# Fitting a minibinder to a flavodoxin-like domain

How does a small helical protein hold on to a surface that mixes aromatic rings, long charged side chains and glycine-rich loops? Rings offer broad nonpolar faces. Lysine and arginine have greasy stems but charged tips that need water or a partner, and glycine offers little except backbone. Our target, a flavodoxin-like domain-containing protein, presents all three.

The target sequence: MGKTLVIYYSRKGQNYVNGSIKNLPKGNTEIVAEFIRDAVGSDLFEVKTKKTYAEDYRKCTEEAKEEIKNQVFPELIEQLDSVADYDSIVVAGPCWWGTYPMAVFTQLKGLDFIGKKVFSLMTHEGSGIGGSPVALRKYCVGAEVGEGLAIHGAEAAESKATVEAWAKRNL

The starting design, a 70-residue minibinder: SVQELVEKVYEVKIDIMFNDNNKEFLNSQRKKLKEIEKELKEKYPDDKEAQEFVNALIGFVEKKIERKLR

A model of the two together, with the target as the first chain:
């Protein structure tokens, strides 16, 4: 009777997509998270920061870099207190400097993952899965880290079949 | 650290995004990627996961530079 939660961060607006900056009305990670929900009936939890990252893509990348270098955990508008009701947790986000946005780790630090299976999902523009499995081993203490999935952000809207197959196989 | 090398490759990726059509600059960025590749081999020779990840990222950025140089 496994129950699945998708914890995700997603950036709309200016994103680097297929070699140029595009203004996305909906972030690529959110699209993929919804495919998972539709495939296996998961719950969704969106990580939202109290701070506002810059609308300008380049400025946002520098903010993200500084957070990673200084190990800053941005404060969230809302945090989950527990994942006890779930067997499987998907952690989904864009690849920011080879890992998840630091805000994702703010959420993960507050949770107990003993007995849980966790899966990394990374939307990217060429970097692939990055360091996300390593990040999950670090922050999801007690969890078993399963098969990850990397989705090219430019192809996110067309990734339904790939995401559903992965979700049904693992979740 | 390996993360510092990853950051250096991402800096190249961002810098080339804004510098189309400058061949001298693009070639200098390609040289930076070769230096990063060398440092990876010298400092982390036994870290296979780091080798695979950083080299894949370097390859992706190198392909972006090659397309801009055509």
């Amino acid at each position: 009777m496994g129950k699945t939660l998708v914890i995700y961060y997603s950036r709309k607006g200016q994103n680097y997509v297929n070699g140029s900056i595009k203004n996305l009305p909906k972030g690529n990670t959110e699209i993929v998270a919804e495919f998972i929900r539709d495939a296996v009936g998961s719950d969704l939890f969106e990580v939202k920061t109290k701070k506002t990252y810059a609308e300008d893509y380049r400025k946002c990348t520098e903010e993200a870099k500084e957070e990673i270098k200084n190990q800053v955990f941005p404060e969230l508008i809302e945090q989950l207190d527990s994942v006890a009701d779930y067997d499987s947790i998907v952690v989904a986000g864009p690849c920011w400097w080879g890992t998840y946005p630091m805000a994702v780790f703010t959420q993960l630090k507050g949770l107990d993952f003993i007995g849980k299976k966790v899966f990394s999902l990374m939307t990217h523009e060429g970097s692939g899965i990055g360091g996300s499995p390593v990040a999950l081993r670090k922050y999801c203490v007690g969890a078993e880290v399963g098969e990850g999935l990397a989705i090219h952000g430019a192809e996110a809207a067309e990734s339904k079949a790939t995401v559903e197959a992965w979700a049904k196989r693992n979740l | 650290s390996v993360q510092e090398l990853v950051e250096k490759v991402y800096e190249v990726k961002i810098d080339i995004m804004f510098n189309d059509n400058n061949k001298e600059f693009l070639n200098s960025q390609r040289k930076k990627l070769k230096e990063i590749e060398k440092e990876l081999k010298e400092k982390y020779p036994d870290d296979k996961e780091a080798q695979e990840f950083v080299n894949a990222l370097i390859g992706f950025v190198e392909k972006k530079i090659e397309r801009k140089l055509r």

All structures and binding effects here are computed rather than measured, and they could be mistaken. Each round makes one or more mutations in the parent, the best design so far, and only an improvement replaces it. The starting design has no reliably predicted position on the target, so its contacts are unknown.

1. The sequence containing E11M and F60N is predicted to bind more loosely than the parent. Binder helix 1 trades an acid for a flexible nonpolar chain, while helix 3 trades an aromatic ring for a small amide. Neither design is placed reliably, so contacts cannot explain the loss, and both mutations are dropped.

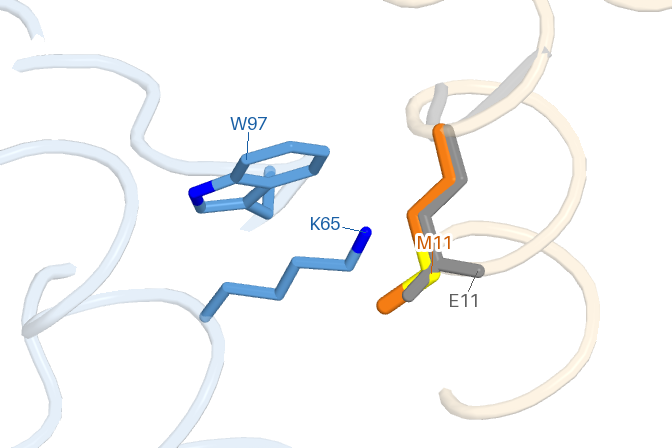
E11M near target Lys65 and Trp97, with the old binder laid onto the new pose, the old side chain gray, the new one orange and target residues blue. Here and below, any dashes link polar atoms that lie close in one sampled model; a bond that most other predictions lack is treated as absent in the text.

2. When F53M is introduced, the modelled complex is about as tight as the parent's. The methionine, replacing a rigid ring in helix 3, rests against target Gly130. That suggests where this helix could sit, but brings no clear advantage, and the parent stays.

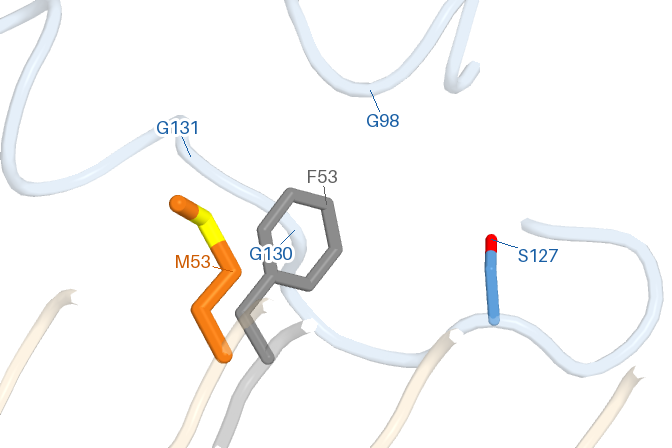
F53M with target Gly98, Ser127, Gly130 and Gly131.

3. After M17D and F53M, the binder is expected to roughly match the parent in affinity. The same helix 3 methionine now comes with a short acid in helix 1. The binding position is uncertain, so the tie says little about whether a charge suits position 17. Neither mutation is kept.

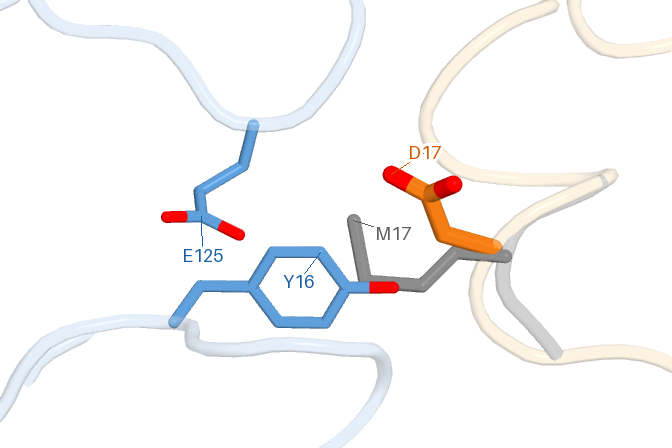
M17D near target Tyr16 and Glu125, with the old binder overlaid on the new pose.

4. E11M with F18L yields a binder predicted to grip less firmly than the parent. Helix 1 loses both a negative charge and an aromatic ring. There are no dependable contacts to show which loss matters, and the pair is discarded.

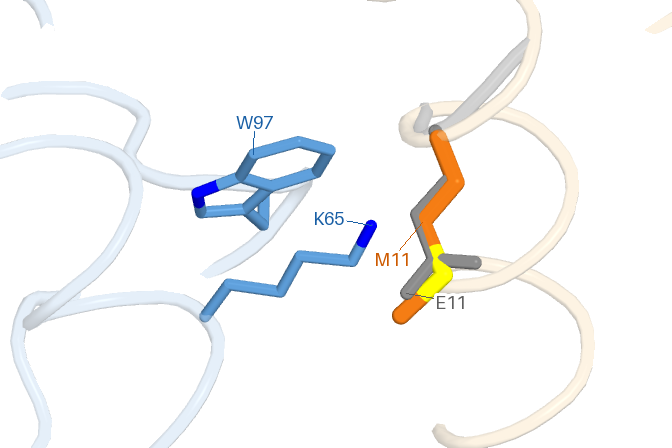
E11M beside target Lys65 and Trp97, with the old binder superimposed on the new pose.

5. E11K and F18W, set against the parent, give weaker computed binding. One reverses a charge on helix 1 and the other enlarges a ring two turns along. The binder still finds no clear seat, leaving the cause open and the parent unchanged.

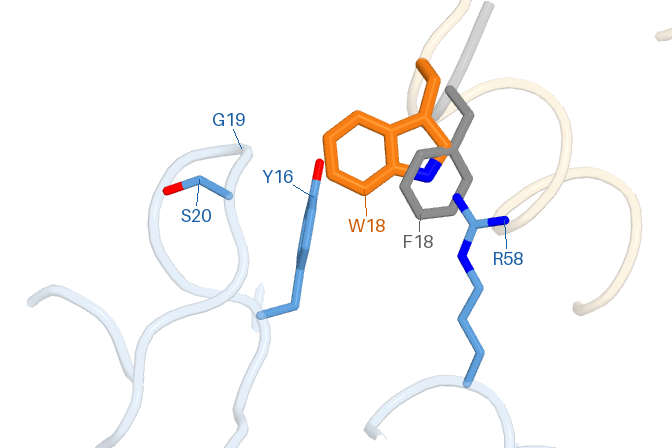
F18W near target Tyr16, Gly19, Ser20 and Arg58, with the old binder laid onto the new pose.

6. The sequence containing L57K binds more loosely in the prediction and is set aside. Lysine puts a charge where helix 3 had a nonpolar side chain. Burying that charge could be costly, though without a trustworthy placement this is only a guess.

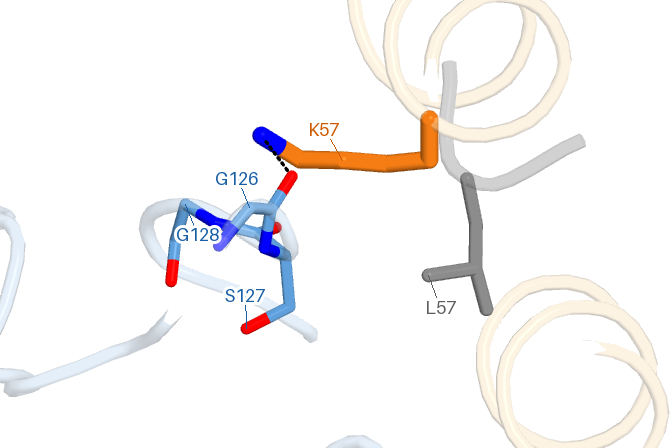
L57K with target Gly126, Ser127 and Gly128.

7. When Q3V, M17W and F60M are introduced, the predicted complex is weaker. Helix 1 loses a polar amide and gains a bulky ring, while helix 3 gives up a ring. How the proteins meet remains unresolved, so no single mutation can be blamed, and none is kept.

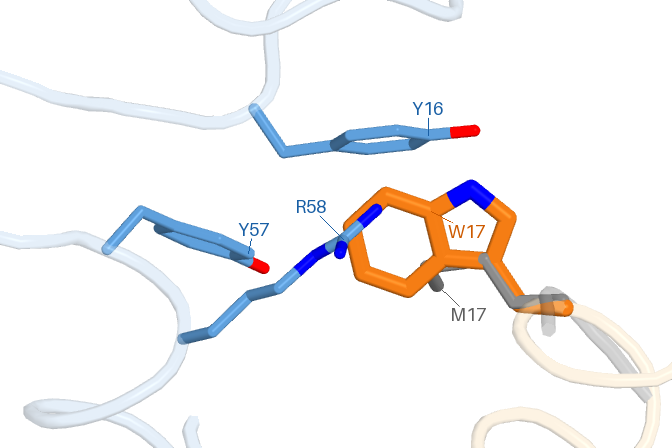
M17W near target Tyr16, Tyr57 and Arg58, with the old binder overlaid on the new pose.

8. After E11L, F18D and F53Y, the binder shows a loss in computed affinity. In effect, an acid moves along helix 1 from position 11 to 18, and a helix 3 ring gains a hydroxyl. No reliable interface emerges to explain the result, and the parent stands.

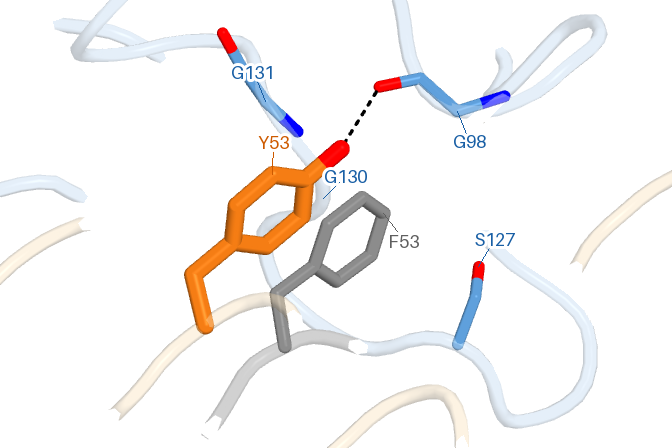
F53Y with target Gly98, Ser127, Gly130 and Gly131.

9. F60Y yields a binder expected to grip about as firmly as the parent. The helix 3 tyrosine lies against target Glu125 and Gly126 and hydrogen-bonds to the Glu125 backbone. Polar groups give up water to make such bonds, which may be why this one brings no clear gain. The binder keeps Phe60.

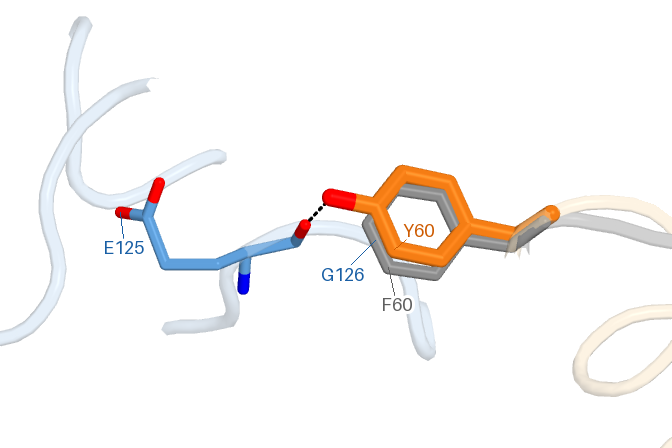
F60Y beside target Glu125 and Gly126.

10. Y10W and L57F, set against the parent, give stronger predicted binding. Where the parent's placement was uncertain, binder Trp10 now nestles against target Cys95, Trp96 and Trp97, and binder Phe57 covers target Gly126 and Ser127. The larger indole plausibly suits the aromatic patch, while a flat phenyl ring can lie close to glycine backbone. Their separate contributions are unknown, and both enter the new parent.

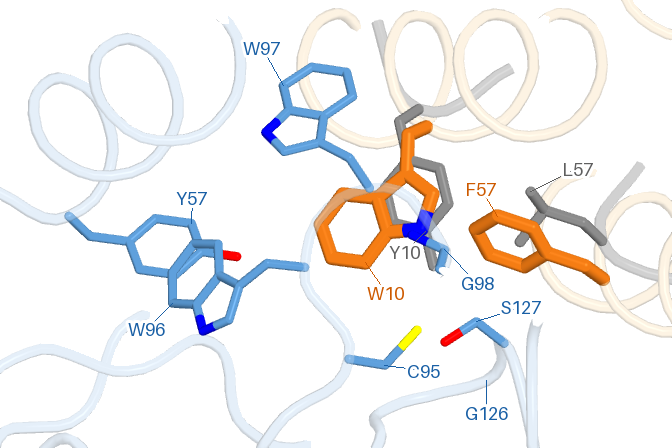
Y10W and L57F with target Tyr57, Cys95, Trp96, Trp97, Gly98, Gly126 and Ser127.

11. The sequence containing E7I is predicted to bind far more tightly. On helix 1, the old glutamate touched target Trp97, while isoleucine also reaches target Lys65 and Lys69. An acid might seem the natural neighbor for lysines, but their stems and the tryptophan ring probably form a surface that prefers hydrocarbon. Elsewhere, binder Trp10 exchanges target Trp96 for Gly98 and Ser127, and binder Ile14 gains target Trp97. Binder Lys13 and Met17 lose target Tyr16 and Ile21, respectively. E7I is carried forward.

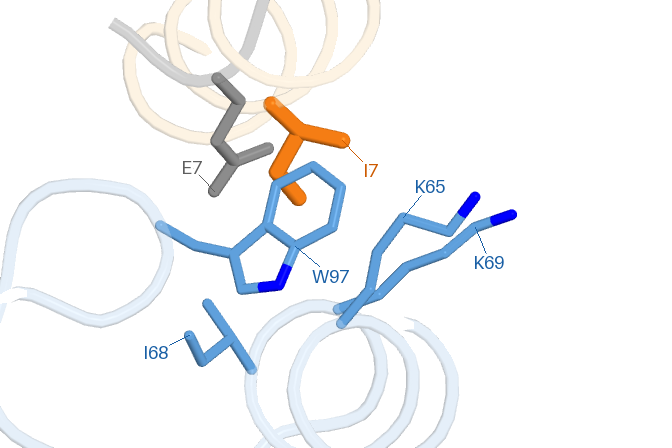
E7I among target Lys65, Ile68, Lys69 and Trp97.

12. When Q3V, W10L and E11M are introduced, the modelled complex is much weaker. In the parent, Gln3 hydrogen-bonds to the backbone of target Ile68, Trp10 covers the patch around target Trp97, and Glu11 forms a salt bridge with target Lys65. The replacements remove both polar groups and shrink the ring to an aliphatic chain, which together may explain why the binder loses its defined position. All are rejected.

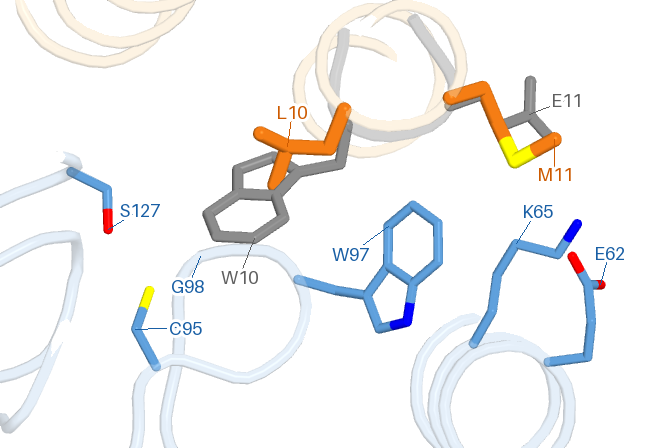
W10L and E11M with target Glu62, Lys65, Cys95, Trp97, Gly98 and Ser127.

13. After Q3H, I7F and E11W, the binder shows a large loss in predicted affinity. The parent's side chains here line up along target Lys65, Ile68, Lys69 and Trp97. Swapping them for rings removes the salt bridge and may crowd this face, although the new arrangement is too uncertain to confirm that. The parent is retained.

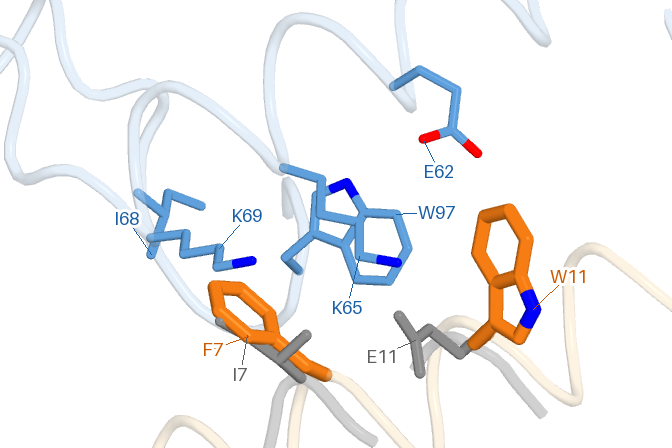
I7F and E11W with target Glu62, Lys65, Ile68, Lys69 and Trp97.

14. I7D, M17L and F18E yield a binder computed to grip far less firmly. Besides Ile7's contacts, the parent has Met17 against target Tyr16 and Tyr57, and Phe18 against target Tyr57 and Arg58. The variant cannot be placed with confidence and is dropped. Acids probably substitute poorly for this nonpolar contact, consistent with round 11 at position 7.

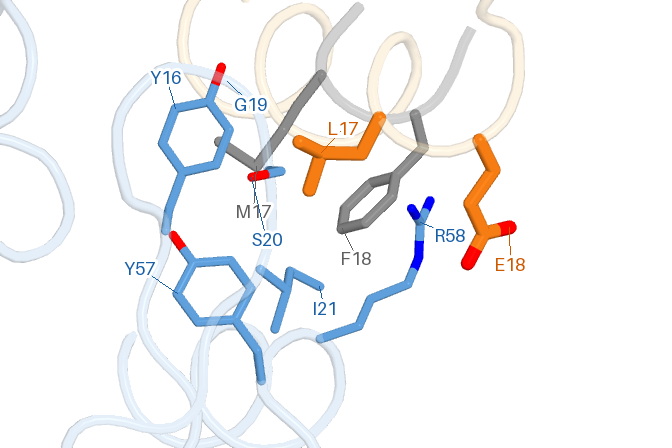
M17L and F18E with target Tyr16, Gly19, Ser20, Ile21, Tyr57 and Arg58.

15. F60L, set against the parent, gives weaker modelled binding. Binder Phe60 spans target Gly126 and Ser127, whereas leucine reaches only Ser127. A flat ring seems to cover this loop better than a branched chain, which also fits the tolerance of tyrosine in round 9. Phe60 stays.

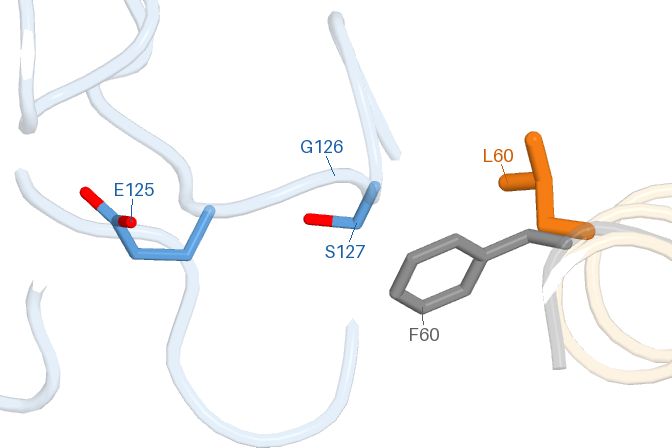
F60L beside target Glu125, Gly126 and Ser127.

16. The sequence containing E11W, D15A and F60M is predicted to bind far more loosely. It gives up binder Glu11's salt bridge and Phe60's ring, along with Asp15, which only grazes target Arg58. The first two look like the costlier losses, but the variant has no dependable placement to check this against. None is kept.

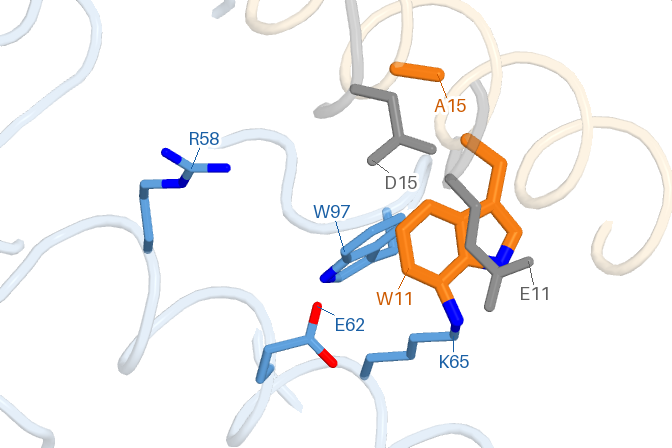
E11W and D15A with target Arg58, Glu62, Lys65 and Trp97.

17. When I14F, I36L and F53M are introduced, the predicted complex is tighter. Binder Phe14 keeps isoleucine's contacts with target Thr61 and Trp97 and adds Tyr57, which binder Met17 releases. Binder Leu36, in helix 2, makes no consistent target contact, and Met53 touches target Gly131 as phenylalanine did. Binder Glu49 also gains contact with target Val134 and a salt bridge to Arg137. A ring bridging two target aromatics is an appealing explanation, but its effect is not isolated. All three mutations are carried forward.

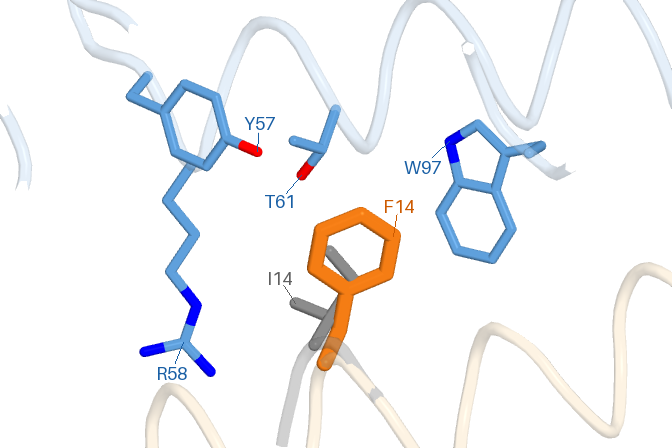
I14F with target Tyr57, Arg58, Thr61 and Trp97.

18. After I7F, W10L and E11G, the binder shows a loss in expected affinity. Binder Phe7 adds target Ile68, but Leu10 retains only target Trp97, and Gly11 merely brushes that ring and cannot form the salt bridge. New contacts elsewhere, including a hydrogen bond from binder Gln3 to the target Trp97 backbone, apparently fail to compensate. The parent stays.

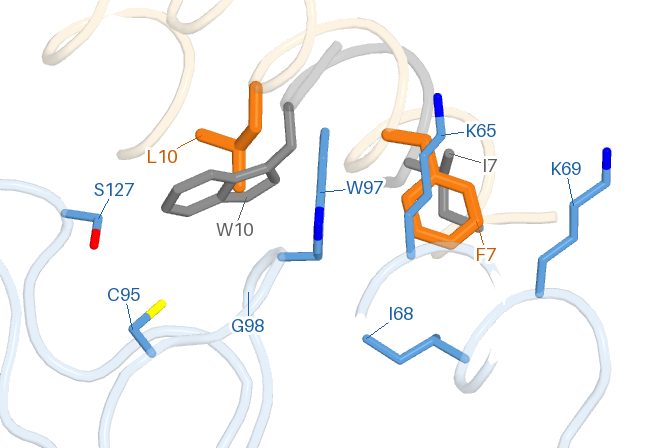
I7F and W10L with target Lys65, Ile68, Lys69, Cys95, Trp97, Gly98 and Ser127.

The best design overall comes from round 17. It carries E7I, Y10W, I14F, I36L, F53M and L57F, has a confidently modelled interface, and is predicted to bind far better than the start.

Its sequence: SVQELVIKVWEVKFDIMFNDNNKEFLNSQRKKLKELEKELKEKYPDDKEAQEMVNAFIGFVEKKIERKLR

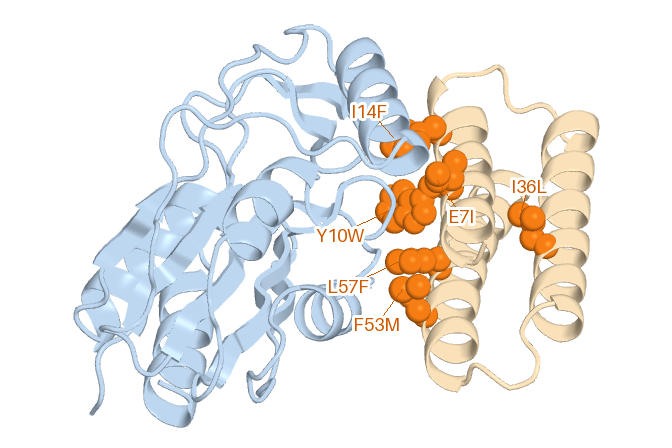
The whole final complex, with the target pale blue, the binder pale orange and side chains that differ from the start as orange spheres.

So what does this target want? The predictions favor a nonpolar face on binder helix 1 gathered around target Trp97. Isoleucine at position 7, which also meets target Lys65 and Lys69, has the clearest individual support. The best design continues that face with tryptophan at 10 and phenylalanine at 14, then Met17 against target Tyr16 and Phe18 against target Tyr57 and Arg58. Polar partners accompany it: binder Gln3 hydrogen-bonds to target Gln71 and the Ile68 backbone, and binder Glu11 pairs with target Lys65.

On helix 3, the predictions favor flat rings over glycine-rich loops. Binder Phe57 ends up on target Gly98 and Gly130, and binder Phe60 on target Gly126 and Ser127. Position 53 appears to accept methionine or phenylalanine, and an acid at 49 can pair with target Arg137.

The clearest things to avoid are an acid at binder position 7 and trading the ring at 60 for leucine. Lysine at 57 also fares poorly in the starting design. On the less direct evidence of combined mutations, the predictions disfavor shrinking Trp10, removing Glu11's charge, or replacing Phe18.